# Side-chain replacements in a minibinder against a Methylocystis histidine kinase

The target is a PAS/PAC sensor hybrid histidine kinase from Methylocystis.

Target sequence: MRAPTSPADAVQLNKFSVSTPSARRVLVIDDDRDVADSLAMLLEVLGCDVRTAYSGAVGVSLVSAFQPRIVFLDLGMPEMNGYEAARRIRNEPAGRRAQLIALTGWGQDLDKKRTREAGFDRHLVKPADIDILEEILAACGEDSQQV

Starting binder: PEKAVAQIRKRAKNEETAAALLFFVDKFKDRLQRHAADKHGISDDDFEDILEESARKMLEENADEDDLTRLRGFLAQQILRTIREFARRQAAAQ

All structures and outcomes described here are computational predictions, untested by experiment.

## Round 1: Leu32Phe

Leu32, in binder helix 2, rests against target Val45. Replacing it with phenylalanine leaves the ranking essentially unchanged, so the starting binder remains the working design. The ring also reaches target Leu42 and Ile130, but binder Arg84 loses its contact with target Asp37 and its hydrogen bond to Ser38, possibly offsetting the added packing.

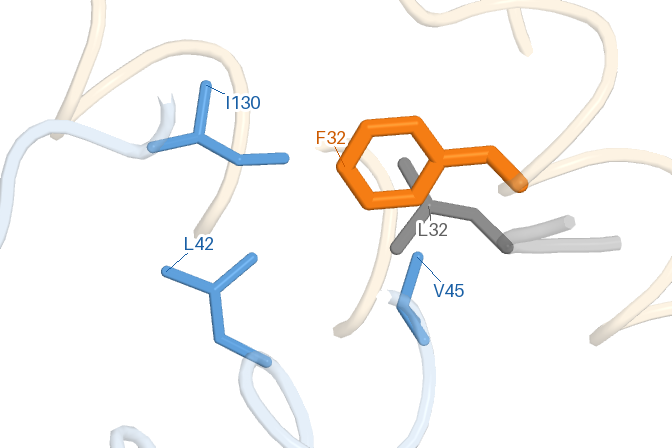
Leu32Phe, with the old side chain in gray, the new one in orange, and target Leu42, Val45 and Ile130 in blue. These views use one predicted model apiece and draw its polar contacts as dashes; the text goes by what most predictions agree on, which may be fewer bonds.

## Round 2: Leu32Tyr

The same leucine beside target Val45 becomes tyrosine. This variant ranks lower, and Leu32 stays. Its placement on the target is too uncertain to assign contacts. Since phenylalanine is tolerated, the added hydroxyl may be poorly suited to these nonpolar surroundings.

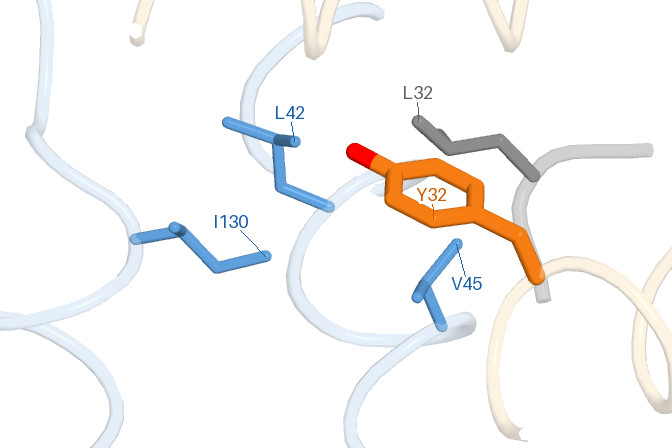
Leu32Tyr with target Leu42, Val45 and Ile130.

## Round 3: Phe28Tyr

Tyrosine replaces Phe28 of binder helix 2, which lies against target Leu46, Ile130 and Glu134. The result is a large predicted gain, and Tyr28 enters the working design. The ring gives up Leu46, contacts target Ile130, Asp131 and Glu134, and hydrogen-bonds to Asp131 and Glu134. Binder Arg72 also settles against target Asp129. Tyrosine probably suits this boundary between nonpolar and acidic surface because it combines aromatic packing with a hydrogen-bond donor.

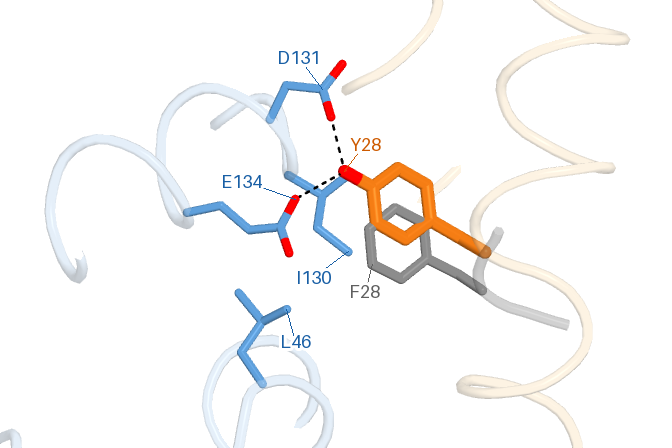
Phe28Tyr with target Leu46, Ile130, Asp131 and Glu134.

## Round 4: Arg70Ala

Arg70, in binder helix 4, leans on target Trp106 and is shortened to alanine. The computed effect is neutral, and arginine is retained. Ala70 still touches Trp106, as binder Asp67 and Phe74 now do, which may compensate for the smaller side chain.

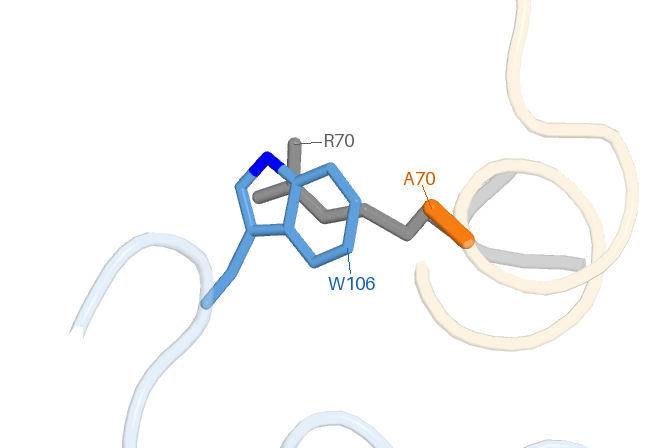
Arg70Ala beside target Trp106.

## Round 5: Ala76Met

Ala76 of binder helix 4, which only grazes target Leu42, becomes methionine. The variant ranks level with the working design and is set aside. Met76 meets Leu42 more fully, and binder His35 gains contact with target Met41. However, binder Tyr28 and Arg72 lose packing against target Asp131 and Asp129, respectively, suggesting an even trade.

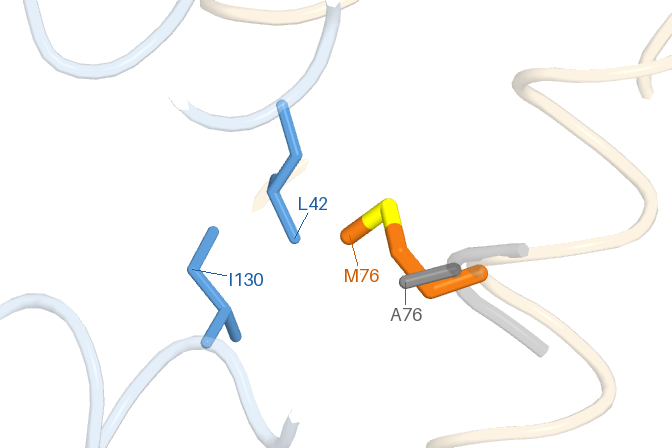
Ala76Met with target Leu42 and Ile130.

## Round 6: Phe23Asp

Aspartate replaces Phe23, a residue of binder helix 2 without persistent target contact. The replacement is computed to be favorable and is carried forward. Asp23 sits near target Asp131, where like charges would ordinarily repel, so the contacts do not explain the gain.

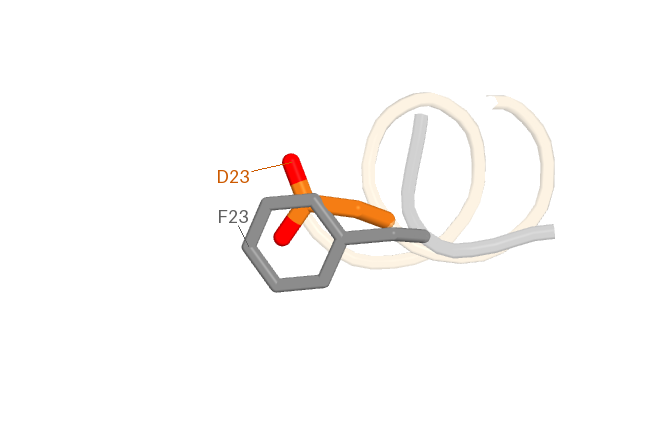
Phe23Asp, with no target residue near enough to be drawn.

## Round 7: Leu80His

Leu80, in binder helix 4, contacts target Ser38, Met41 and Leu42. With histidine in its place, the variant ranks higher and becomes the working design. His80 keeps Ser38 and Met41 while exchanging Leu42 for target Asp37, and a polar ring may better match this partly polar patch.

Other shifts could contribute. Binder His35 trades packing against target Glu44 for a hydrogen bond to it, binder Leu32 reaches target Met41, and binder Arg70 reaches target Pro127. Meanwhile, binder Ile83 and Arg84 lose contact with target Met41 and Asp37, respectively.

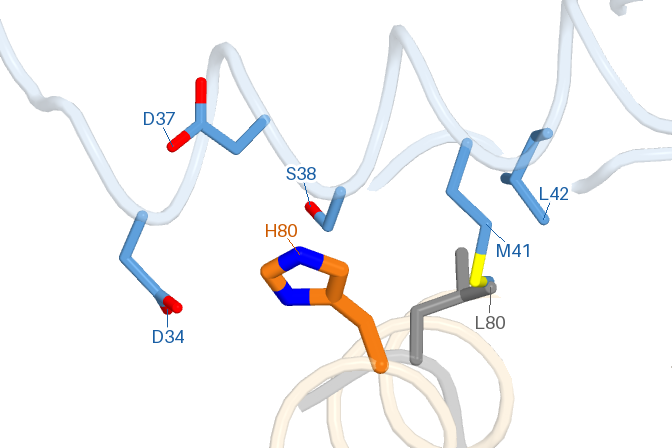
Leu80His with target Asp34, Asp37, Ser38, Met41 and Leu42.

## Round 8: Lys39Ile

Lys39 of binder helix 2 forms a salt bridge with target Glu44. Changing it to isoleucine brings neither a predicted gain nor a loss, and lysine stays. Ile39 makes no lasting target contact, implying that the bridge contributes little on balance.

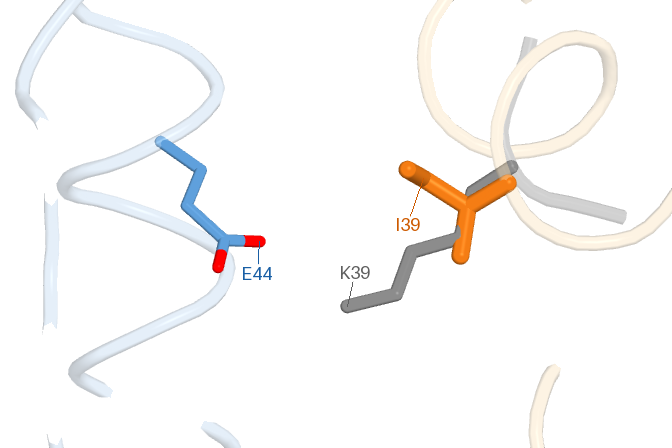
Lys39Ile near target Glu44.

## Round 9: Phe24Ile

Isoleucine replaces Phe24, which extends from binder helix 2 onto target Ile130. The ranking holds steady, and Phe24 is kept. Ile24 fails to engage the target consistently, and binder Arg70 leaves target Pro127, so these contacts appear dispensable.

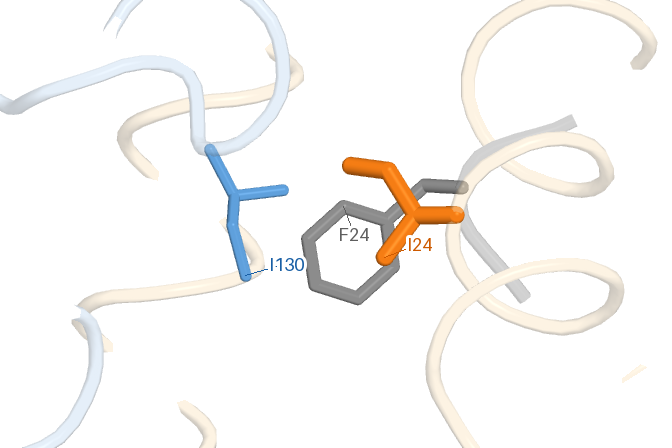
Phe24Ile near target Ile130.

## Round 10: Arg72Phe

Arg72, in binder helix 4, lies along target Asp129 and forms salt bridges with it and Asp131. Substituting phenylalanine produces a large predicted loss, and arginine is retained. The ring still touches Asp129 but cannot pair with either carboxylate, the likely cause of the drop. Binder Arg70 also loses target Pro127. Binder Lys27 gains a bridge to target Glu134, and binder Asp23 is no longer near target Asp131, but these changes evidently do not compensate.

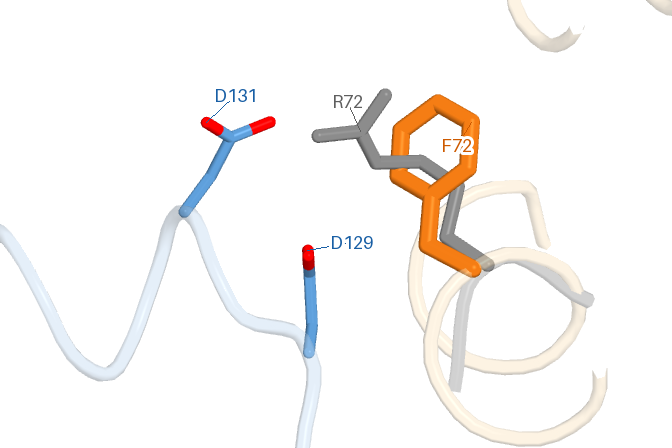
Arg72Phe with target Asp129 and Asp131.

## Round 11: Arg31Gln

Arg31 of binder helix 2, in light contact with target Val45, Leu46 and Glu134, becomes glutamine. The variant ranks about the same and is not adopted. Gln31 rests on Val45 and hydrogen-bonds to its backbone, while binder Arg70 loses target Pro127. The new bond may merely replace one to water.

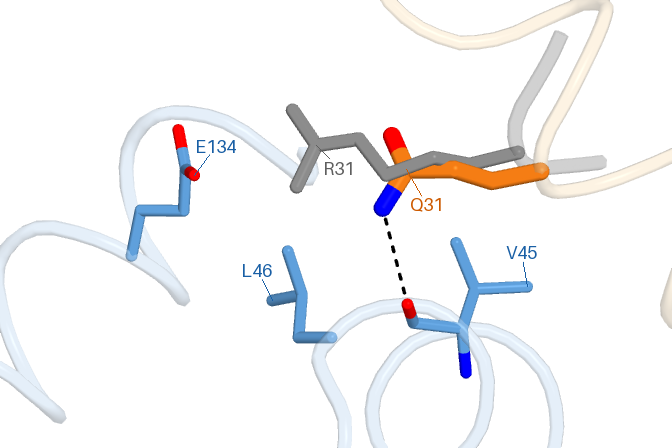
Arg31Gln with target Val45, Leu46 and Glu134.

## Round 12: Thr69Tyr

Tyrosine replaces Thr69, which touches target Asp129 from binder helix 4. No appreciable change is predicted, so threonine stays. Tyr69 keeps Asp129 and adds target Ile132, a contact perhaps too peripheral to matter.

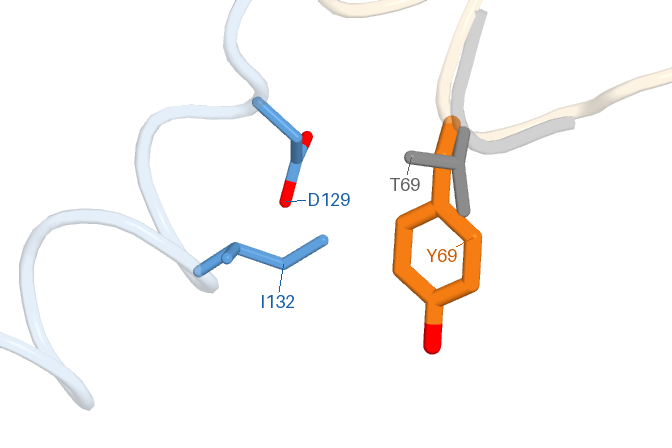
Thr69Tyr with target Asp129 and Ile132.

## Round 13: Asp67Trp

Asp67, in a binder loop, brushes target Trp106 and is exchanged for tryptophan. The replacement is computed to be neutral and is not kept. The tryptophans now pack together, though holding a bulky loop residue in place may cost as much as it returns.

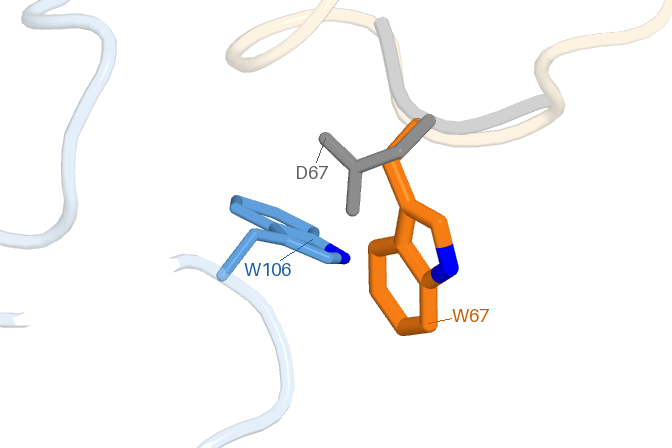
Asp67Trp beside target Trp106.

## Round 14: Arg70Leu

Binder Arg70, which now contacts target Trp106 and Pro127, becomes leucine. The two designs rank alike, and arginine remains. Leu70 preserves these contacts. Together with the alanine result, this suggests that the position needs neither a positive charge nor a long side chain.

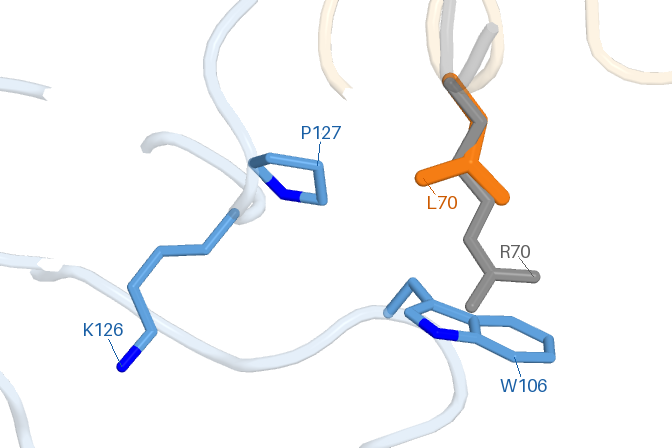
Arg70Leu with target Trp106, Lys126 and Pro127.

## Round 15: Gly73Arg

Arginine replaces Gly73 of binder helix 4, which skims target loop residues Pro127, Ala128 and Asp129. The change is computed to be strongly unfavorable, and glycine stays. Arg73 presses against these residues and hydrogen-bonds to the Pro127 backbone, while binder Thr69 loses target Asp129. The added bulk may disturb the close approach of helix and loop.

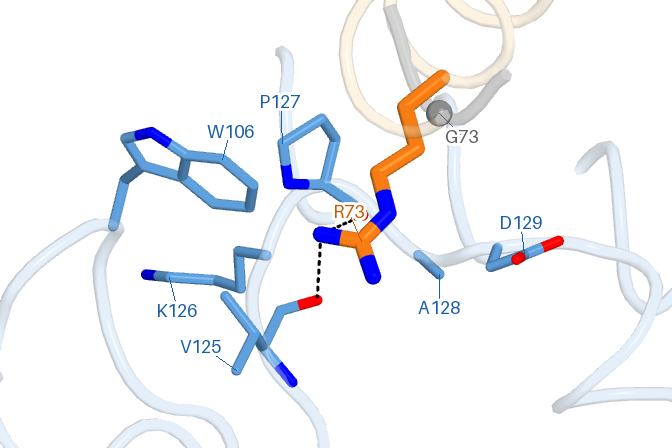
Gly73Arg with target Trp106 and Val125 through Asp129.

## The final design and what the predictions favor

The best design overall carries Phe28Tyr, Phe23Asp and Leu80His. It ranks far higher than the start, and its interface is predicted with confidence.

Final binder: PEKAVAQIRKRAKNEETAAALLDFVDKYKDRLQRHAADKHGISDDDFEDILEESARKMLEENADEDDLTRLRGFLAQQIHRTIREFARRQAAAQ

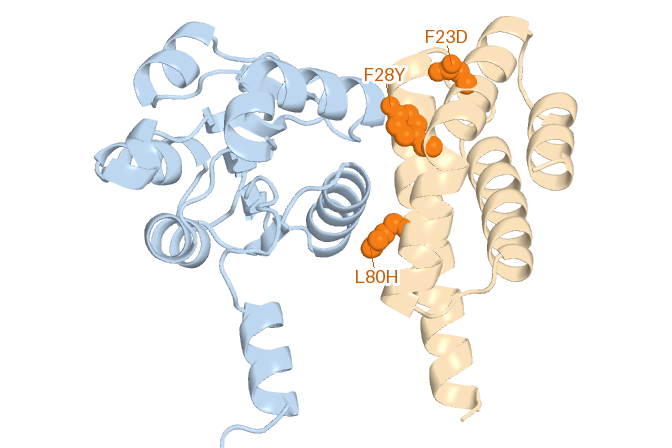
The final complex, with the target in pale blue, the binder in pale orange, and side chains that differ from the start as orange spheres.

Binder helices 2 and 4 carry the modelled interface. The clearest preferences concern the target's acidic Asp129, Asp131 and Glu134: the predictions favor a hydrogen-bonding tyrosine at binder position 28 and a positively charged arginine at 72. Glycine at 73 appears to leave room for the target loop. Histidine is preferred to leucine at 80, facing target Asp37, Ser38 and Met41, and aspartate to phenylalanine at 23, for unclear reasons. Position 32 accepts nonpolar leucine or phenylalanine against target Val45. Binder His35 engages target Met41, Glu44 and Val45, and binder Arg81 and Arg84 pair with target Asp34, although no round varies them.

The predictions argue against tyrosine at binder position 32, an uncharged ring at 72 and a bulky arginine at 73. They are indifferent to the replacements tried at 24, 31, 39, 67, 69, 70 and 76, several of which add contacts without improving the ranking.